Engineer: The binder covers a mostly helical surface of the bacterial protein Fic (filamentation induced by cAMP), where hydrophobic side chains lie among charged ones.

The target sequence is MHLLNGIRGDNPDWYLWIKFFLECCERMTSKLIEKMKNAEQLAKECLSKCRLDTEKKVWMYTFQKTYCKVSDFDSSIGSTITVRKALNSLSDKGLLFVDKEVKRNRIYRNYDLLRILQN

The starting minibinder is MSMEEAVKMFLEAFKYLSKNSGFSAEAAVKIPIDPEKIKNYLEYKKNPKNLLEASRALIKKLEEGKFEEFLEEFKKEYKKL

Predicted structure:
């Protein structure tokens, strides 16, 4: 025999609901930590492949905005020309994806990060 | 970890993650997938660790029969928010 009345008024649903909620928090937070660890490893591993400072800054920005355009970058990161070169360099390395048939407003995507976050 | 410490850590981490990553009560069952909410993602990872530790501690305390103590502490800490 167990007492399912975890809270006032002999209503065991409150105890069970709150415990279930905390268990969901634990499970989802554990998954989030794993995703953050995998994203950190992705960032560090690929950052070591970047030689230019602008390339490194652009790469790390894609961890804030996984779909980005040249115009999304603040001038402190680099000139439009330098940023475009960095995005294309990262794409040639297979770190970003871009549809090369699109000529204007190209969107560069960090698909490896998206895969980590969505799994 | 004391009940007060666990509830405080839970609430602070939960609030931070809800505000900064789209984490919410409904998202506790689903993983946050809004990339624009992951600003500074690589720099704030202590809050998920704190939430995990606090969640585990609170689950253990509930299993030890301390549900009434949890409710009292939760009400106290929630009023500070």
């Amino acid at each position: 025999m167990h007492l399912l009345n975890g809270i006032r008024g002999d209503n065991p649903d409150w105890y069970l609901w709150i415990k279930f909620f905390l268990e969901c928090c634990e499970r989802m937070t554990s998954k989030l930590i794993e995703k953050m660890k995998n994203a950190e490893q992705l960032a560090k591993e690929c950052l070591s492949k970047c030689r230019l400072d602008t390339e490194k800054k652009v790469w790390m920005y894609t961890f804030q905005k996984t779909y980005c355009k040249v115009s999304d970058f603040d001038s402190s990161i680099g000139s439009t020309i330098t940023v475009r070169k960095a995005l294309n360099s990262l794409s040639d390395k297979g770190l970003l994806f871009v549809d090369k048939e699109v000529k204007r407003n190209r969107i560069y995507r960090n698909y490896d990060l998206l895969r980590i976050l969505q799994n | 970890m004391s009940m007060e410490e666990a509830v405080k850590m839970f609430l602070e981490a939960f609030k931070y993650l809800s505000k900064n990553s789209g984490f919410s009560a409904e998202a506790a069952v689903k993983i946050p997938i809004d990339p624009e909410k992951i600003k500074n993602y690589l720099e704030y990872k202590k809050n998920p660790k704190n939430l995990l530790e606090a969640s585990r501690a609170l689950i253990k305390k509930l299993e030890e029969g301390k549900f009434e103590e949890f409710l009292e502490e939760f009400k106290k800490e929630y009023k500070k928010l």

What does the binder substitution V29A do?

Analyst: All structures and binding outcomes here are predicted rather than measured. V29, in helix 2, only grazes target C24. With alanine, predicted binding is greatly reduced, and the model cannot place the binder reliably. So light a contact hardly explains this; valine may support the binder's own fold.

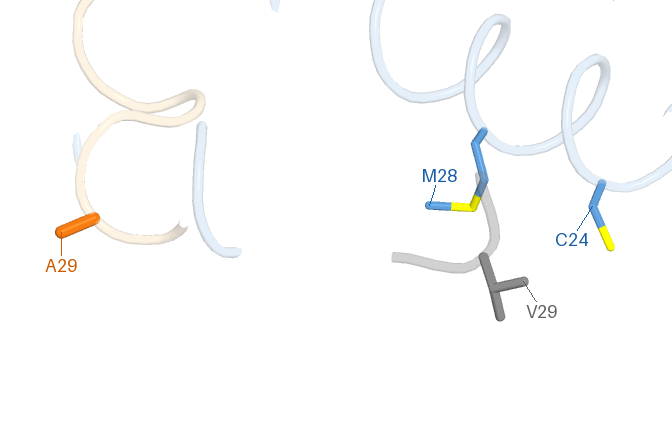
V29A beside target C24 and M28, with the old side chain gray, the new one orange and the target residues blue. In every panel, a dashed line is a polar contact in that particular model; the text counts only contacts that most of the models share.

Engineer: What about E63P, in helix 3?

Analyst: E63 forms a salt bridge with target K19, although it also lies near the like-charged E23. This candidate scores far below the start, with no dependable pose. Proline removes the charge and probably distorts the helix.

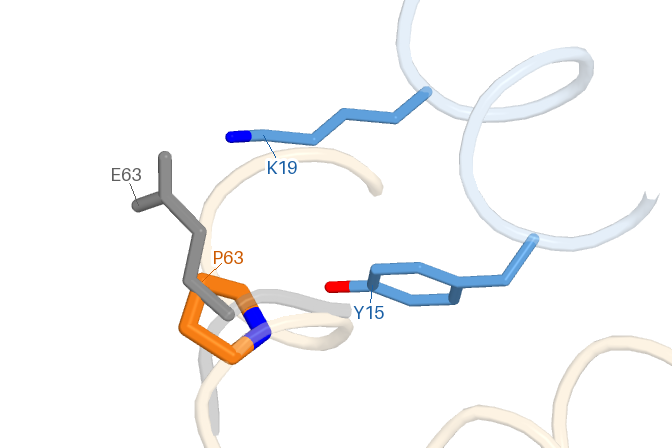
E63P with target Y15 and K19.

Engineer: And L52R, in the same helix?

Analyst: L52 rests against target E26, T29 and I33. Predicted binding is improved, making this the best design so far. R52 touches target E26, S30 and I33, and the binder shifts: its K49 reaches target I33, its I59 leaves E26, and its L62 loses a backbone hydrogen bond to Y15. Arginine's long stem and charged tip may suit this partly polar patch.

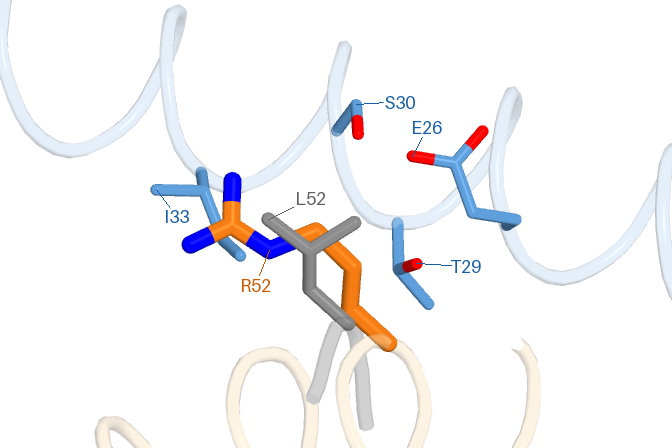
L52R with target E26, T29, S30 and I33.

Engineer: Keeping R52, what happens with A28V?

Analyst: A28, in helix 2, now brushes target M36 and E40. Valine makes the design far less likely to bind, by the model, and no clear pose emerges. There may be too little room for a branched side chain.

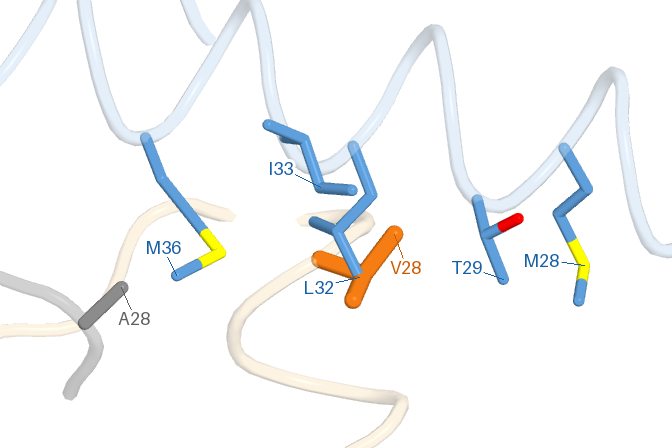
A28V with target M28, T29, L32, I33 and M36.

Engineer: How does E72K fare?

Analyst: E72, in helix 4, has no lasting contact with the target. Predicted affinity increases, and this becomes the best design so far. K72 makes no stable contact either, but binder V29 now meets target K35. The contacts offer no direct explanation; altered overall charge is one possibility.

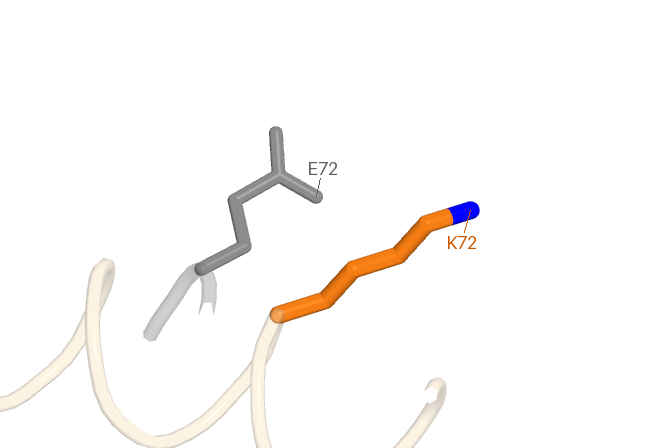
The binder's E72K substitution.

Engineer: With R52 and K72 carried forward, what does Y41R do?

Analyst: Y41, in helix 3, hydrogen-bonds to target E40. The candidate is predicted to bind much more weakly. Arginine could in principle pair with glutamate, yet R41 finds no steady partner. The binder moves, its A25 and V29 lose target K35, and V29 also loses A39. The tyrosine ring probably helps position this region.

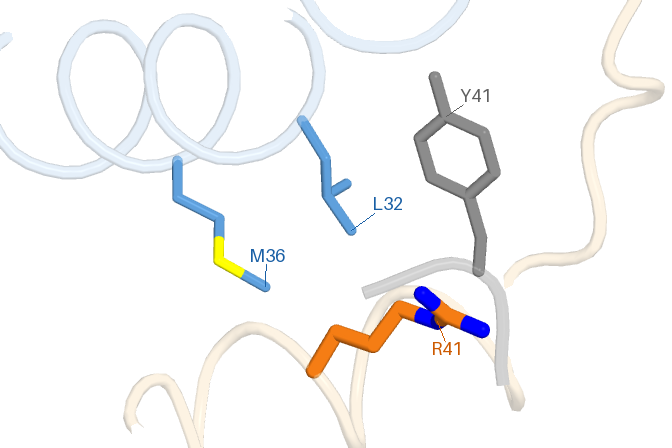
Y41R with target L32 and M36.

Engineer: What about A28I?

Analyst: In the best design so far, A28 lightly touches target L32 and M36. Predicted affinity decreases sharply. I28 holds no contact, and a shifted pose separates binder A25, V29 and K30 from target K35, A39 and Q64, respectively. Together with the valine result, this suggests that the position tolerates branched bulk poorly.

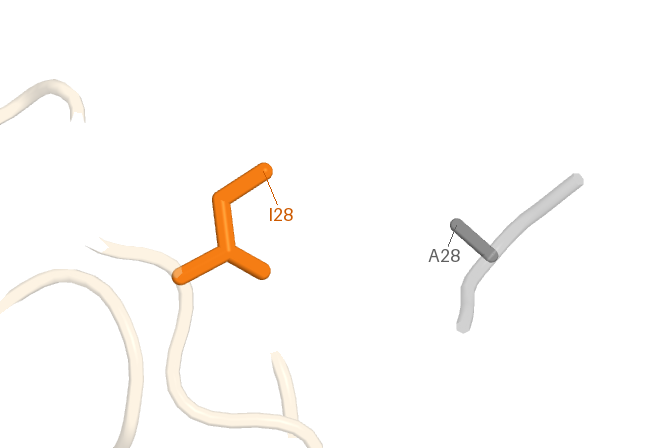
The binder's A28I substitution.

Engineer: And S55H, in helix 3?

Analyst: S55 sits against target E26. Histidine scores far below serine and leaves the binder's placement uncertain. Its ring likely crowds a spot where the helices come close.

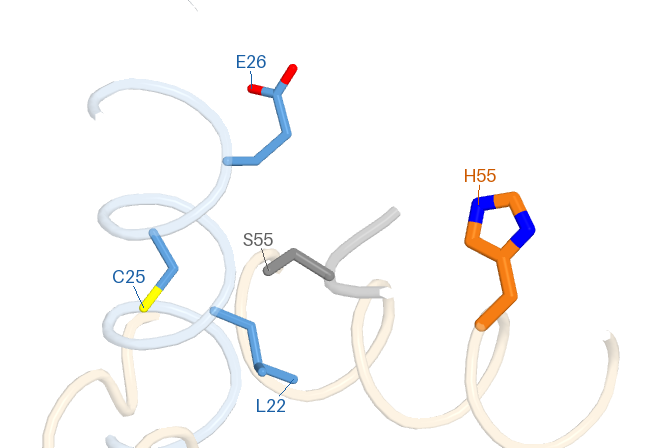
S55H with target L22, C25 and E26.

Engineer: What does the model make of L62I?

Analyst: L62, in helix 3, nestles among target Y15, K19 and L22. Predicted binding is reduced. I62 keeps Y15 and K19 but loses L22. Elsewhere, binder L71 gains target I7, while binder A25 and K30 lose their packing against K35 and Q64. The two side chains are the same size, so leucine's branching farther from the backbone seems to matter.

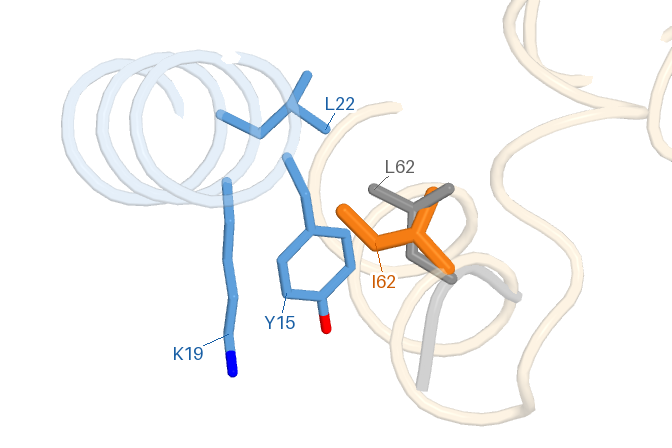
L62I with target Y15, K19 and L22.

Engineer: How about I38Y, also in helix 3?

Analyst: I38 does not consistently touch the target. The candidate scores below the best design so far. Y38 gains no contact, and binder Y44 loses target M36. The effect looks indirect, perhaps through repacking within the binder.

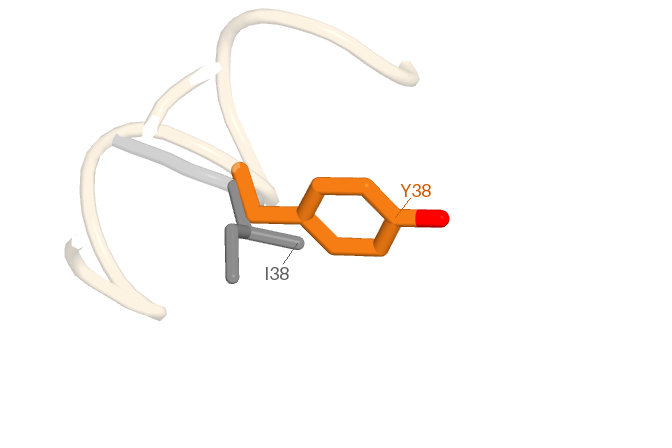
The binder's I38Y substitution.

Engineer: What happens with K75E?

Analyst: K75, in helix 4, has no regular partner on the target. Glutamate is predicted to weaken binding greatly. It has no partner either, but the pose changes, and binder K30 and Y44 no longer rest against target Q64 and M36. Local contacts do not explain this. Read alongside E72K, it may reflect a preference for positive charge in this part of the helix.

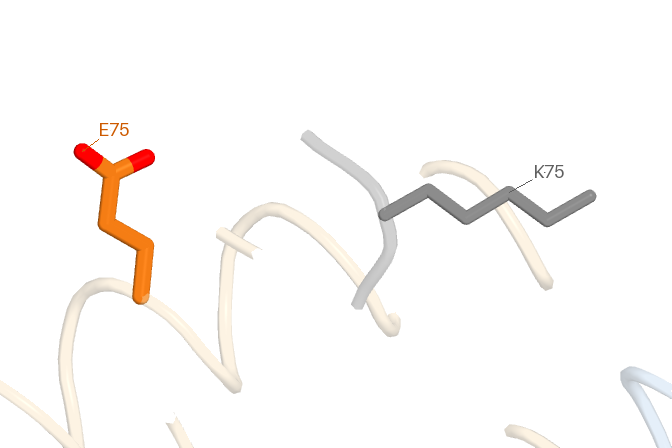
The binder's K75E substitution.

Engineer: And I31W, in the loop after helix 2?

Analyst: I31 lies among target A39, E40, M60 and F63, with a backbone hydrogen bond to Q64. Predicted affinity falls steeply. W31 keeps none of these contacts. The binder shifts, its A25 and V29 lose their hold around target K35 and A39, and its Y78 meets target M1. Tryptophan is probably too large for the pocket.

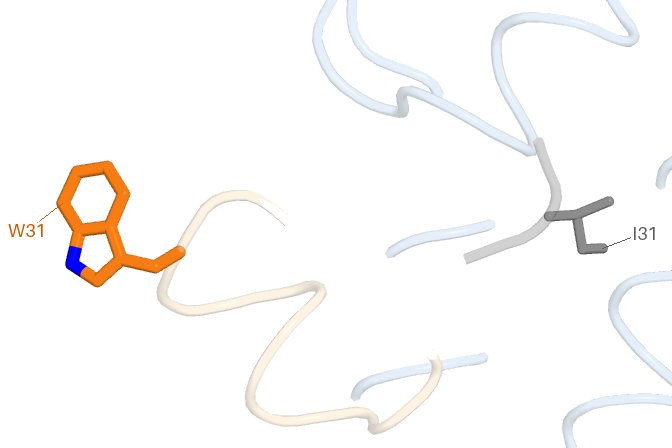
The binder's I31W substitution.

Engineer: What about its neighbor, K30S?

Analyst: K30 leans on target Q64 and makes a backbone hydrogen bond to it. By the model, this candidate is much less likely to bind, and it has no settled pose. Serine can make the same backbone bond, so the loss may come from removing lysine's length or charge.

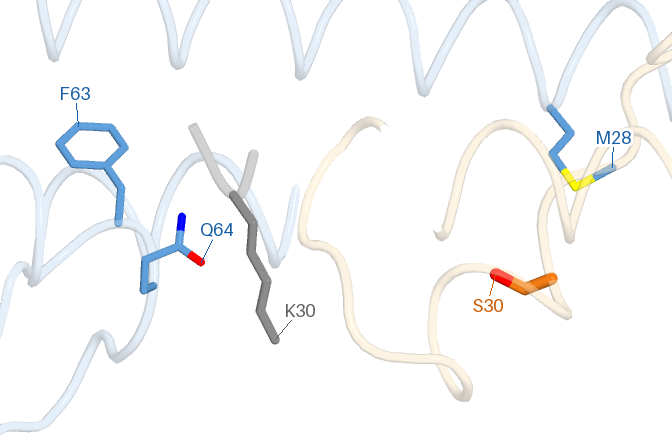
K30S with target M28, F63 and Q64.

Engineer: How does L51S compare?

Analyst: L51, in helix 3, contacts target T29. The substitution scores far below the best design so far, without a reliable pose. A small polar residue probably gives up hydrophobic packing and some helix stability.

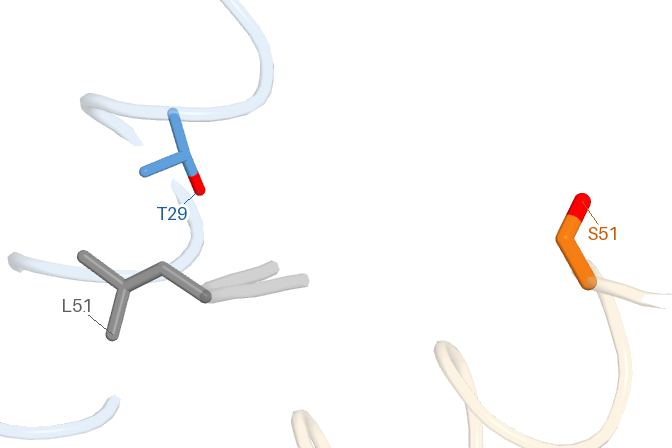
L51S with target T29.

Engineer: What does E68L do?

Analyst: E68, in helix 4, hydrogen-bonds to N11 in a target loop. Predicted binding is strongly reduced, and the complex becomes uncertain. Leucine's side chain cannot make that bond, which may help anchor this end of the interface.

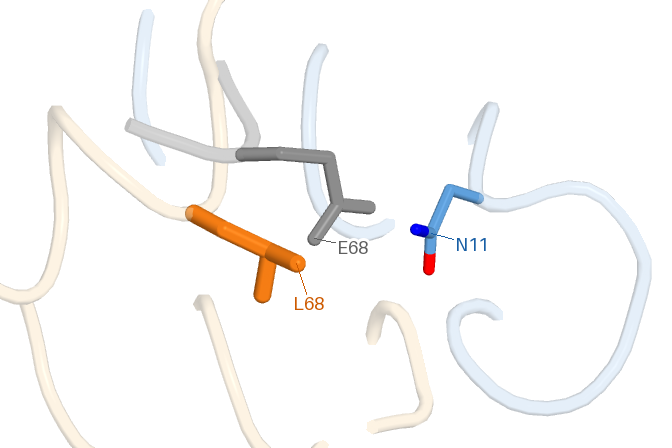
E68L with target N11.

Engineer: And E63K?

Analyst: E63 still pairs with target K19, close to E23. With lysine, the design is predicted to bind far more weakly, and no convincing pose appears. Lysine might have attracted E23, but it would repel K19. Since it suits helices far better than proline does, the lost salt bridge is the likeliest cause common to both substitutions.

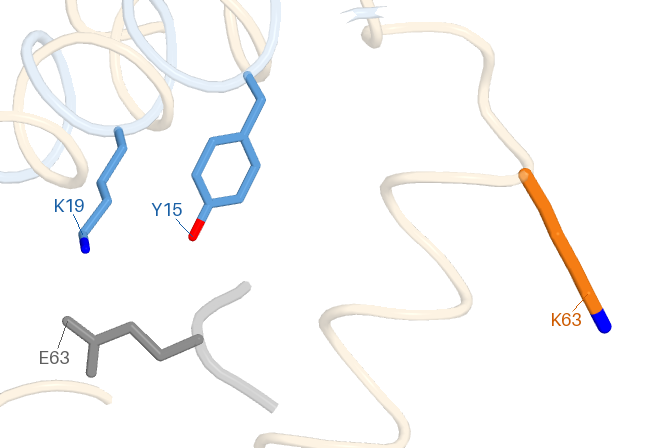
E63K with target Y15 and K19.

Engineer: What about F23A?

Analyst: F23, in the loop before helix 2, lies against target M28. Predicted affinity decreases greatly, and the model cannot settle on a placement. Removing the ring likely leaves a hydrophobic gap, at the interface or within the binder.

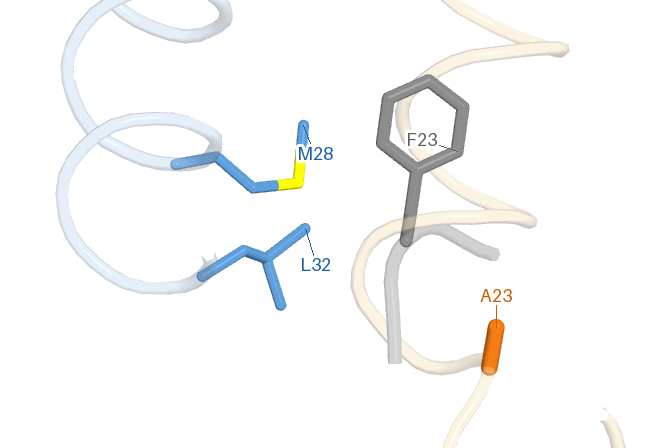
F23A with target M28 and L32.

Engineer: Which design comes out best overall?

Analyst: The one carrying L52R and E72K, which scores far above the start and has a confidently predicted interface.

Its sequence is MSMEEAVKMFLEAFKYLSKNSGFSAEAAVKIPIDPEKIKNYLEYKKNPKNLREASRALIKKLEEGKFEEFLKEFKKEYKKL

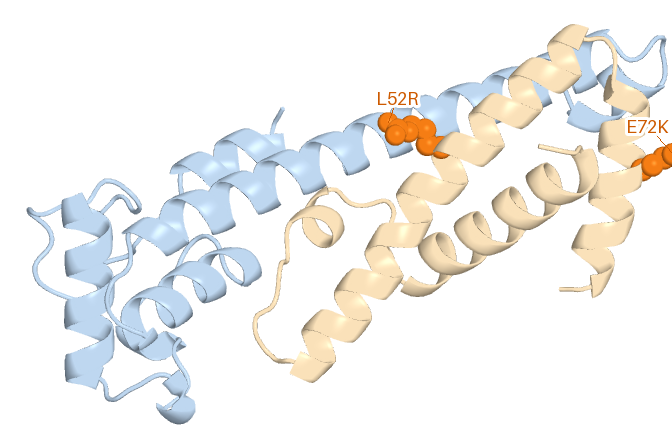
The final complex, with the target pale blue, the binder pale orange and the changed side chains as orange spheres.

Engineer: So what does this target want from a binder?

Analyst: The predictions favor hydrophobic cover along the target's helical face. Binder F10 and F14 cover target F21 and C25, binder L58, I59 and L62 surround L22, and binder F67 and F70 meet I18. Binder F23 and L51 extend the cover to target M28 and T29. Shape appears to count too: the model prefers leucine at binder position 62, valine at 29, and isoleucine at 31, beside target M60 and F63.

It also favors matched polar partners: binder E63 with target K19, E68 with N11, R56 with E26, K30 with Q64, and both Y41 and K45 with E40. Arginine is preferred at 52, against target S30 and I33, as is lysine at 72 and 75, though neither lysine makes steady contact.

The predictions argue against added bulk at binder positions 28, 31, 38 and 55, against shrinking 23, 29, 30 or 51, and against giving up the polar pairings of 41, 63 and 68. Even positions with little or no target contact can strongly change predicted binding.